The target is a bacterial PilZ domain-containing protein.

Target sequence: MKTGDTGVEKRKYVRLDRSVMISYKKAGSSEGYDMTNTKDISKGGTFFFSNVSYPVGTELELLVNFPFRIGKERAKIICKVVNVIKKDKFYGIGVEFIKMDKTVLSELHLFIDNLKKKLGLE

Starting binder: SGVEALARFFEENADFLKEILAESVSAGVADEIYDEIYEAVEAGDPRRAVRVVRRKRRRGLLTRREMDALLITLLSMVPEVADEVSQ

Folding the sequences together gives this model.
């Protein structure tokens, strides 16, 4: 009857308020990317803005411009839409990262750790 | 402030923004477009930045996707420009 997991865990990773430029599209699409900015970012996901709504569960391909790596190839991350919030003139899209190369994962973690340090959180 | 965050965003992404714009126009024209937008933002006048973006679109110097991306960036960081975006 009782379960050992009551679902009290929330987010695994802290989200940092930072506008990072990204490009995105539906995964597998042959169309070009749209450009936008994030509201926040973490080791496990991001929240960004779009003129387009996506159903929860949609997989997107992101290209992320980490500010500390000027001139570097954009980091490619496959993610899944987990939340959609209607704003007055646009949508807020929350995504969970689900696939990236080890090099990209290392760059993401380094970026987040450096941002925490700059913000005085560690 | 939202205007300060916007200026920082443009400055941090200057090379990338110019590179994207240069896919649609010459590098010199792309630099001019970026500079006009950034000048407005740095001056604390994001409404003028919206007008610059829309003018460049009317003149065929931005694609619709480029205009939309720039407008959503401006609006998301400085909601007060909503009236200007709607015009």
């Amino acid at each position: 009857m009782k379960t050992g997991d009551t679902g009290v865990e929330k987010r695994k990773y802290v989200r940092l308020d930072r506008s990072v430029m990204i490009s995105y599209k539906k995964a597998g699409s042959s169309e070009g990317y749209d450009m936008t900015n994030t509201k926040d970012i973490s080791k496990g996901g991001t929240f960004f803005f779009s003129n387009v709504s996506y159903p929860v569960g949609t997989e997107l391909e992101l290209l992320v411009n980490f500010p500390f790596r000027i001139g570097k190839e954009r980091a490619k991350i496959i993610c899944k839409v987990v939340n959609v919030i209607k704003k007055d003139k646009f949508y807020g899209i929350g995504v969970e990262f689900i696939k990236m190369d080890k090099t990209v994962l290392s760059e993401l973690h380094l970026f987040i750790d450096n941002l925490k340090k700059k913000l005085g959180l560690e | 402030s939202g205007v300060e965050a916007l200026a920082r965003f443009f400055e941090e992404n200057a090379d990338f923004l110019k590179e994207i714009l240069a896919e649609s126009v010459s590098a010199g024209v792309a630099d001019e477009i970026y500079d006009e937008i950034y000048e407005a933002v740095e001056a604390g006048d994001p409404r003028r930045a919206v007008r610059v973006v829309r003018r460049k679109r009317r003149r065929g110097l931005l694609t619709r996707r480029e205009m939309d991306a720039l407008l959503i960036t401006l609006l998301s960081m400085v909601p007060e420009v909503a009236d200007e975006v709607s015009q």

All structures here are models, and every effect on binding was predicted from them rather than measured.

## Variant 1

For the E12→A/R65→N variant, predicted affinity declined sharply. Both replacements removed a salt bridge, E12's to target R18 and R65's to target D34, and R65 had also hydrogen-bonded to the target's G32 backbone. No reliable pose emerged, so either loss could have mattered. The starting binder remained the reference, the best design so far and the base for the next variant.

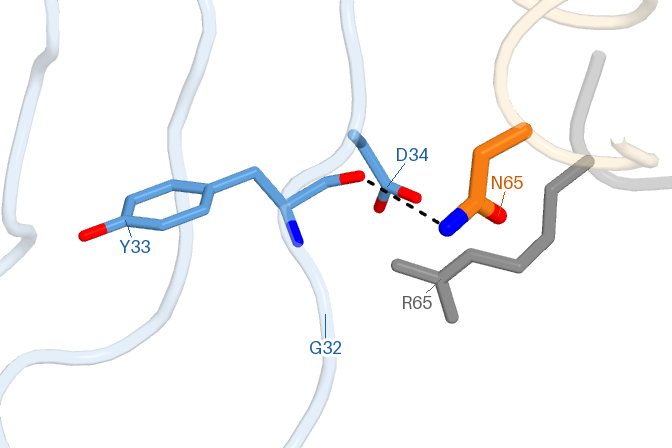
R65→N beside target G32, Y33 and D34, with the old side chain gray, the new one orange and target residues blue. Throughout, dashed lines are the polar contacts of just the one model drawn; the description keeps to bonds found in a majority of the models.

## Variant 2

For R8→Q/L17→M, modelled binding came out level with the reference. Q8 removed a positive charge near target R18 but formed no lasting contact. Also on helix 1, methionine kept L17's packing against target M21 and lost that against M35. Any charge relief may have been offset by poorer packing, and neither replacement was kept.

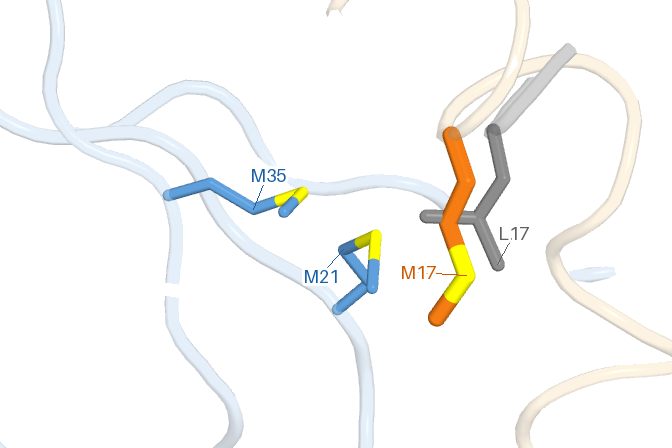
L17→M with target M21 and M35.

## Variant 3

With F16→Y/I20→Y, the binder was expected to bind much more tightly. Y16 kept the phenylalanine's contacts with target M21, N65 and R74, while Y20 reached beyond M35 to target D34. Binder R8 also gained a hydrogen bond to the target's D17 backbone. Tyrosine plausibly suits this mixed surface, offering a ring to methionine and a hydroxyl to polar neighbors. The pair shared the credit, and this became the reference.

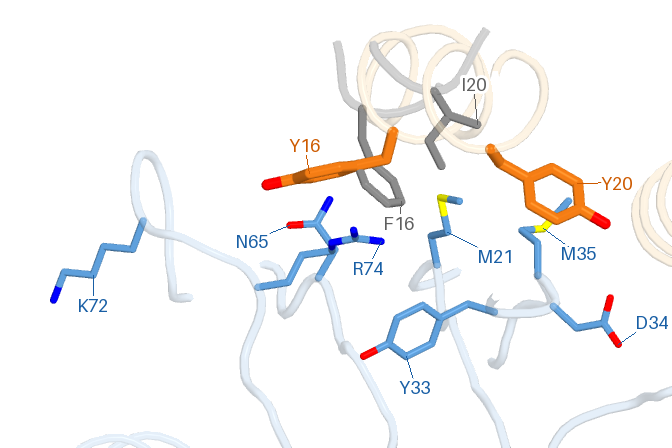
F16→Y/I20→Y with target M21, D34, M35, N65 and R74 among the surrounding residues.

## Variant 4

V25→T/R54→K/T73→V in the binder left predicted binding about as it was. Positions 25 and 54 had no stable target contact before or after. On helix 4, valine traded T73's hydrogen bond to target N37 for packing against M35, possibly an even exchange. The reference stood.

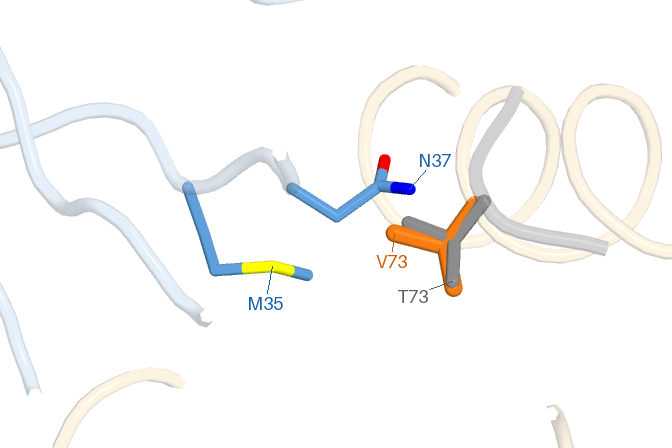
T73→V with target M35 and N37.

## Variant 5

The predicted effect of Y16→F/E19→D on binding was strongly negative. F16 lay against target M21, M35 and R74 but no longer N65. The shorter D19 lost E19's salt bridge to target R74, and binder Y20 came off target D34. Charge alone apparently could not replace glutamate's reach, though the missing hydroxyl may also have contributed.

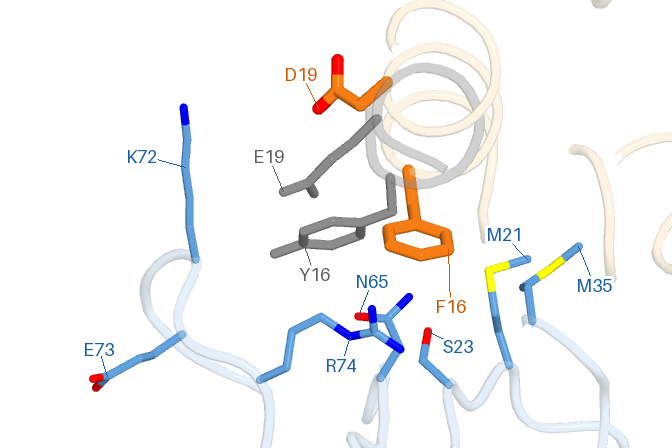
Y16→F/E19→D near target M21, M35, N65 and R74.

## Variant 6

Given A14→E/Y16→F/Y20→I, the binder was predicted to bind far worse. Position 14 stayed clear of the target, and F16 had the same partners as Y16. I20 held on to target M35 but lost D34. Since this undid both tyrosines, their removal was the likeliest explanation.

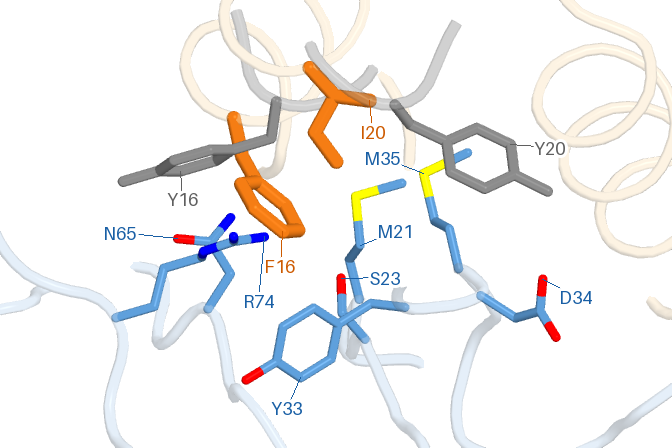
Y16→F/Y20→I near target M21, D34, M35, N65 and R74.

## Variant 7

For the A14→E/L17→I/V41→I variant, computed affinity improved. Neither position 14 nor position 41, on helix 2, engaged the target, and I17 kept target M21 while giving up M35. These contacts did not explain the gain, although an effect on the binder's own fold was possible. All three replacements entered the reference.

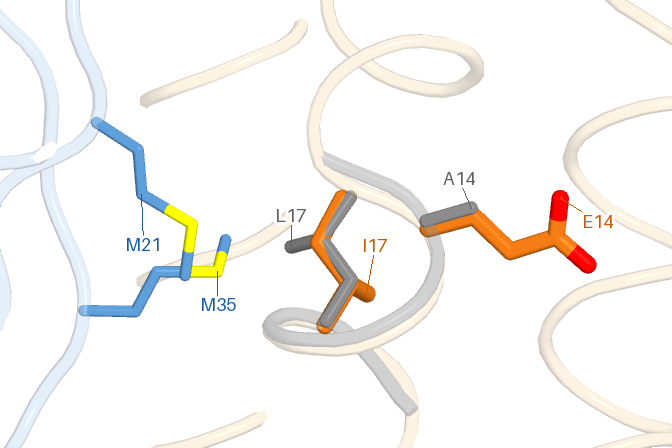
L17→I and A14→E, shown with target M21 and M35.

## Variant 8

For R59→E/T73→V, the predicted result was a gain over the reference. Position 59, on helix 3, remained off the interface, and both threonine and valine at 73 only grazed target M35 and N37. Nearby, binder D68 picked up target F90 and L70 picked up M35, while R8, E12 and I72 each gave up some contact.

Helix 4 may have settled differently, or the charge reversal may have acted at a distance. T73→V had brought no gain in variant 4, so its role was uncertain. Both replacements were carried forward.

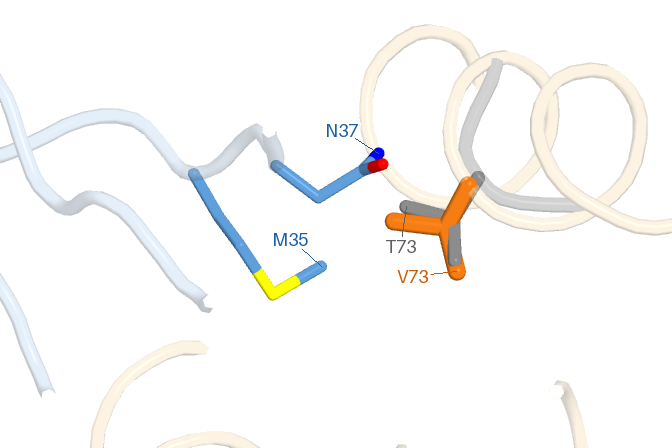
T73→V beside target M35 and N37.

## Variant 9

With N13→I/Y16→F, the binder was expected to bind less tightly. I13 still rested on target M21 but could not supply the asparagine's hydrogen bond to target N65. F16 kept its neighbors and added M35, while binder F9, I17 and M77 lost packing. Stripping polar groups from beside target N65 probably cost more than the added hydrophobicity returned.

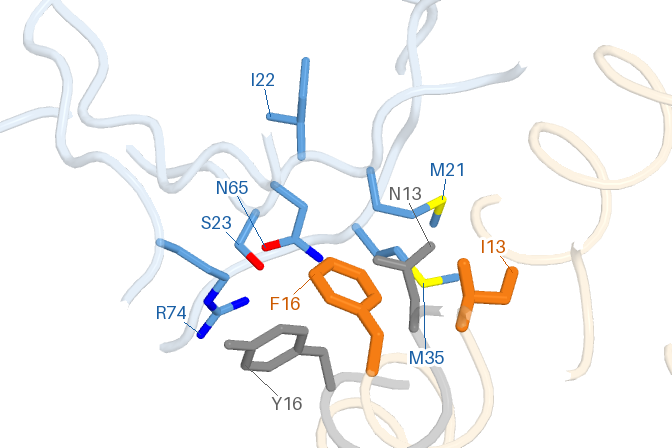
N13→I/Y16→F near target M21, M35, N65 and R74.

## Variant 10

L75→M/S76→A in the binder left modelled binding essentially unchanged. Methionine took over leucine's packing against target F90. Alanine lost the serine's hydrogen bond to target N37 and only brushed that residue, suggesting that the bond contributed little. The reference was retained.

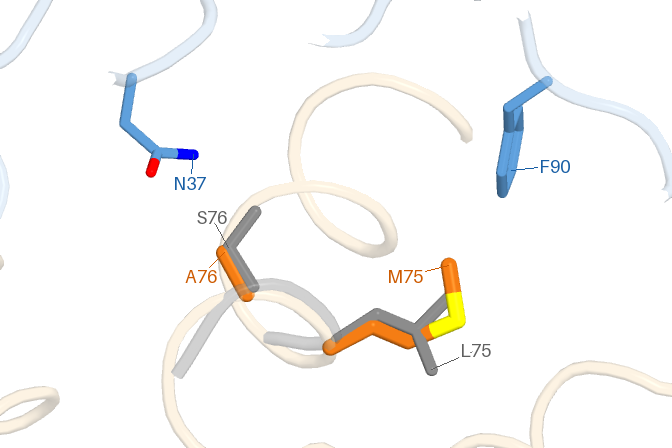
L75→M/S76→A with target N37 and F90.

## Variant 11

The effect of Y16→E/A69→F/M77→F on computed binding was markedly negative. E16 hydrogen-bonded to target N65 and touched M21 but lost R74, despite their opposite charges. F69 spread from target M35 onto M21 and T36, whereas F77 loosened the methionine's contact with S19. Binder N13 lost its bond to target N65, and Y20 its packing on D34. Losing one ring and forcing in others may have disturbed the fit.

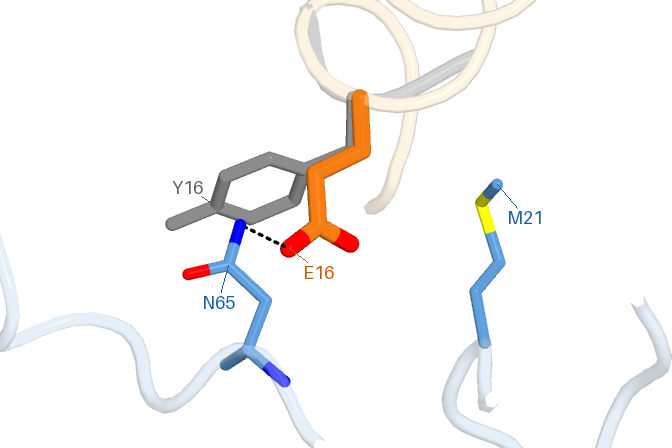
Y16→E with target M21 and N65, the old binder superimposed on the new pose.

## Variant 12

Given N13→Q/Y16→W, the binder was predicted to bind much worse. Q13 stayed on target M21 but lost the hydrogen bond to N65. W16 touched the same residues as tyrosine, yet binder I17 came off target M21, Y20 off D34 and D68 off N51. The larger side chains may have pushed their neighbors out of position.

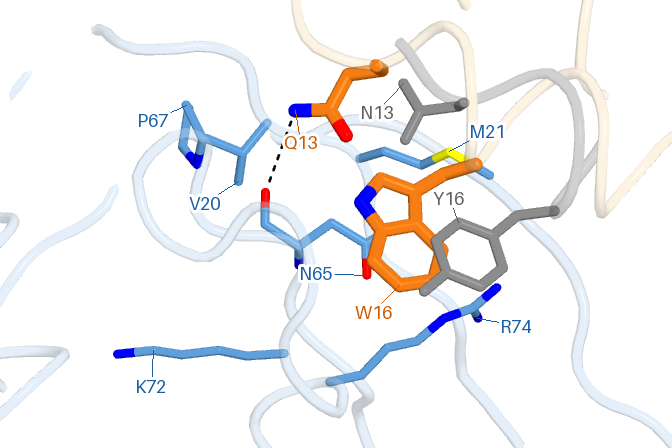
N13→Q/Y16→W near target V20, M21, N65 and R74.

## Variant 13

For the Y16→N/M77→Q variant, predicted affinity fell steeply. N16 reached only target M21, leaving N65 and R74. Q77 merely skimmed target S19, N37 and T38, where methionine had packed against S19. Binder Y20, D68 and L70 lost packing too. The polar amides seemed poor substitutes for the ring and the thioether.

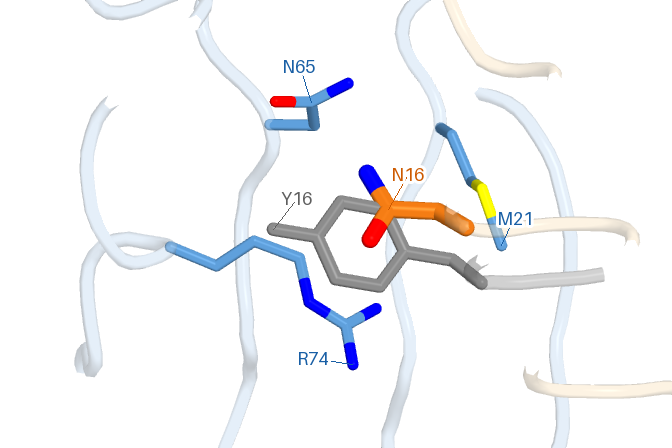
Y16→N with target M21, N65 and R74.

## Variant 14

For R8→Q/F9→A/V85→F, modelling gave a large loss relative to the reference. F9 had covered target S19, M21 and N37, and alanine retained only M21. Q8 gave up packing against target R18, while position 85, on helix 5, stayed marginal to K89. Because R8→Q had been tolerated in variant 2, the missing F9 ring was the leading suspect.

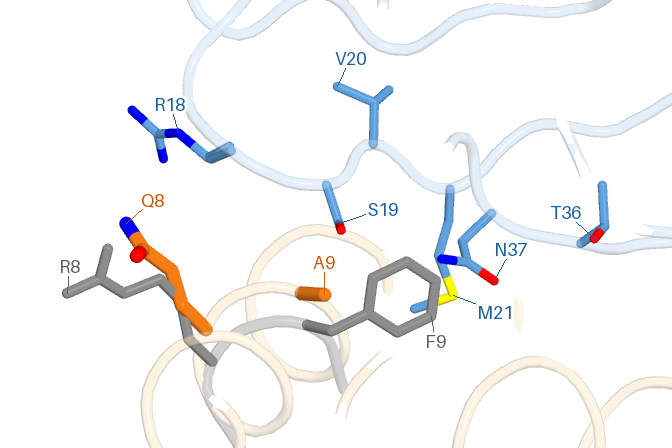
R8→Q/F9→A near target R18, S19, M21 and N37.

## Variant 15

With Y20→I/V73→T, the binder was expected to bind far less tightly. In the reference, Y20 hydrogen-bonded to target D34 and packed against D34 and M35. Isoleucine, shorter and without a hydroxyl, kept only M35. Position 73 made only glancing contact either way, which pointed toward the tyrosine, though V73→T also reversed part of an earlier gain.

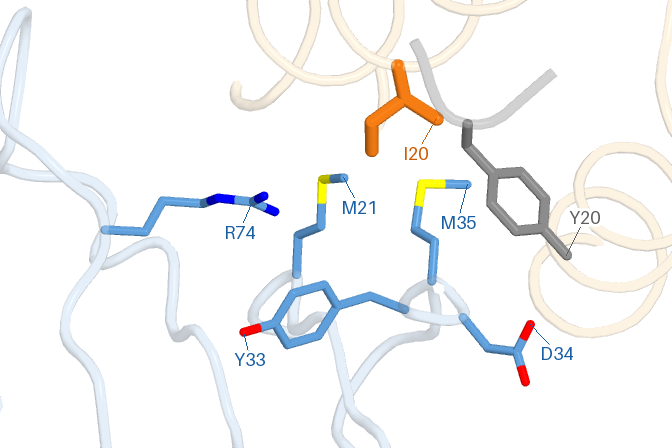
Y20→I near target Y33, D34 and M35.

## Variant 16

Y16→S/D68→R in the binder greatly weakened predicted binding. S16 hydrogen-bonded to target N65 and touched M21 but fell short of R74. On helix 4, R68 contacted target N51 through packing and a backbone hydrogen bond but lost the aspartate's contact with F90. Binder R65's salt bridge to target D34 also broke, so either helix could have been responsible.

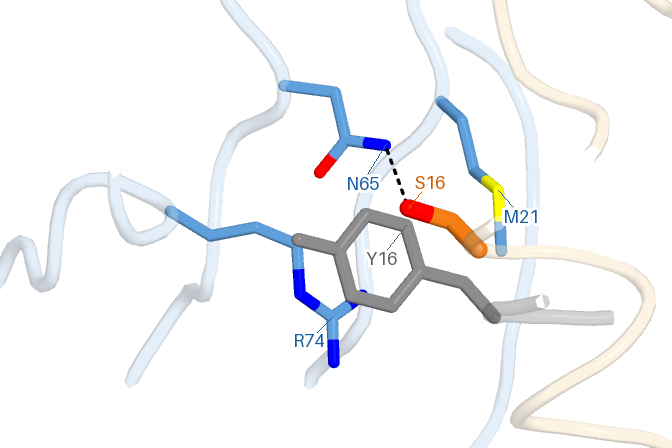
Y16→S with target M21, N65 and R74.

## Variant 17

The predicted effect of Y16→S/E23→S was heavily negative. S16 again bonded to target N65 and lost R74, while S23 gave up only the glutamate's faint contact with target G32 and Y33. With so little changing at 23, the result suggested that a hydroxyl at 16 was not enough without the ring.

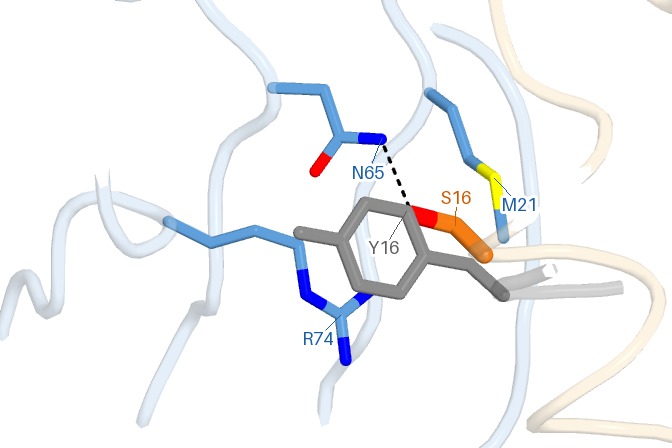
Y16→S beside target M21, N65 and R74.

## Variant 18

Given E23→Y/V73→G, the binder was predicted to bind about as well as before. Y23 packed against target G32, which glutamate had only grazed, and G73 kept a faint contact with target N37. Either both positions were tolerant or a gain and a loss cancelled. Neither replacement was adopted.

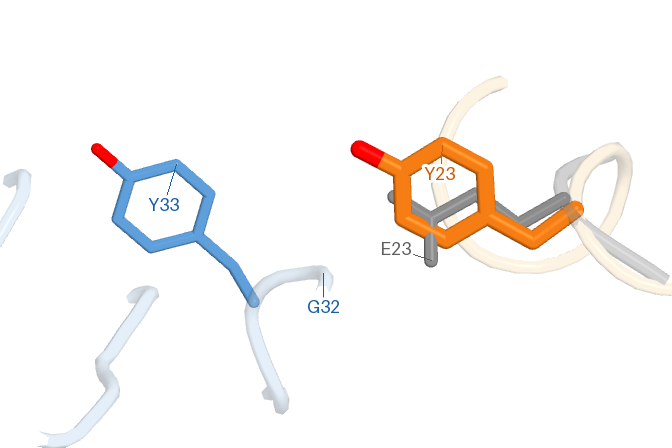
E23→Y with target G32 and Y33.

## Variant 19

For the R65→N/I72→E variant, computed affinity dropped sharply. Binder R65 had formed a salt bridge with target D34, and I72 had nestled against target F49, S50 and F90. A carboxylate would likely sit poorly against those rings, but no dependable pose was found. R65→N had also been present when variant 1 gave none, so the blame could not be divided.

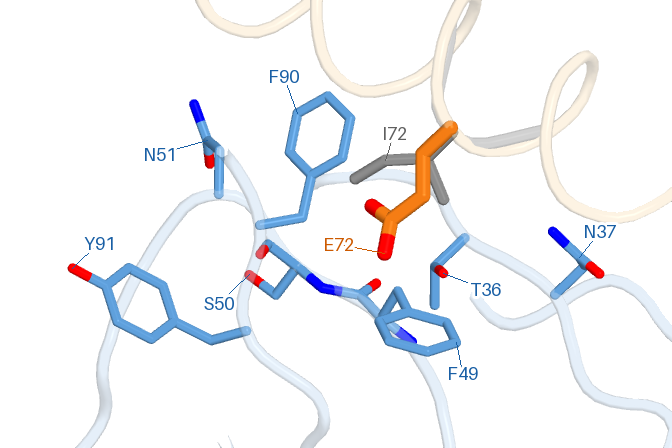
I72→E near target F49, S50, N51 and F90, with the variant superimposed on the earlier design's pose.

## The resulting binder

The best design overall was variant 8, which carried A14→E/F16→Y/L17→I/I20→Y/V41→I/R59→E/T73→V. It had a confidently modelled interface and was predicted to bind far better than the starting binder.

Final binder: SGVEALARFFEENEDYIKEYLAESVSAGVADEIYDEIYEAIEAGDPRRAVRVVRRKRREGLLTRREMDALLIVLLSMVPEVADEVSQ

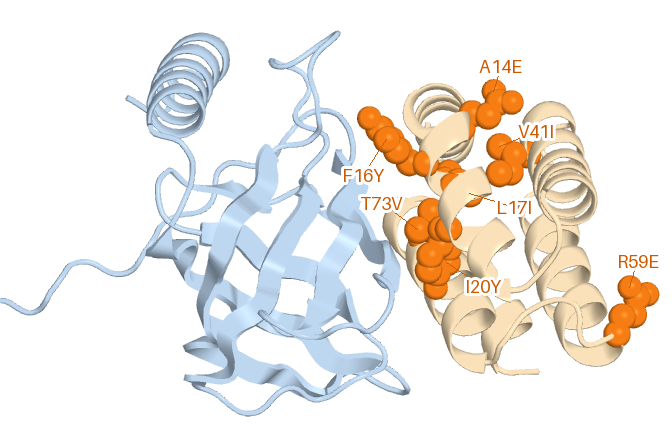
The final complex, with the target pale blue, the binder pale orange and side chains that differ from the start as orange spheres.

On helix 1, the predictions favored tyrosine at binder position 16, against target M21, N65 and R74, and at 20, where it could cover target M35 and hydrogen-bond to D34. Every variant that removed either tyrosine fared worse, although always with other replacements present. Around them, the models favored an aromatic ring at 9 over target S19, M21 and N37, a short amide at 13 for target N65, and glutamates at 12 and 19 for target R18 and R74.

On helix 4, the favored arrangement was arginine at 65 facing target D34, aspartate at 68 by N51, a small residue at 69 over M35, and hydrophobic side chains at 72 and 75 against the F49 and F90 patch. These preferences were also inferred from combined replacements. Positions 23, 73 and 76 appeared more forgiving.

The predictions argued against shrinking the helix 1 rings, enlarging 13 and 16, removing the salt bridges or placing a charge at 72. They favored broad packing over target M21 and M35, edged with polar groups that could reach D34, N65 and R74.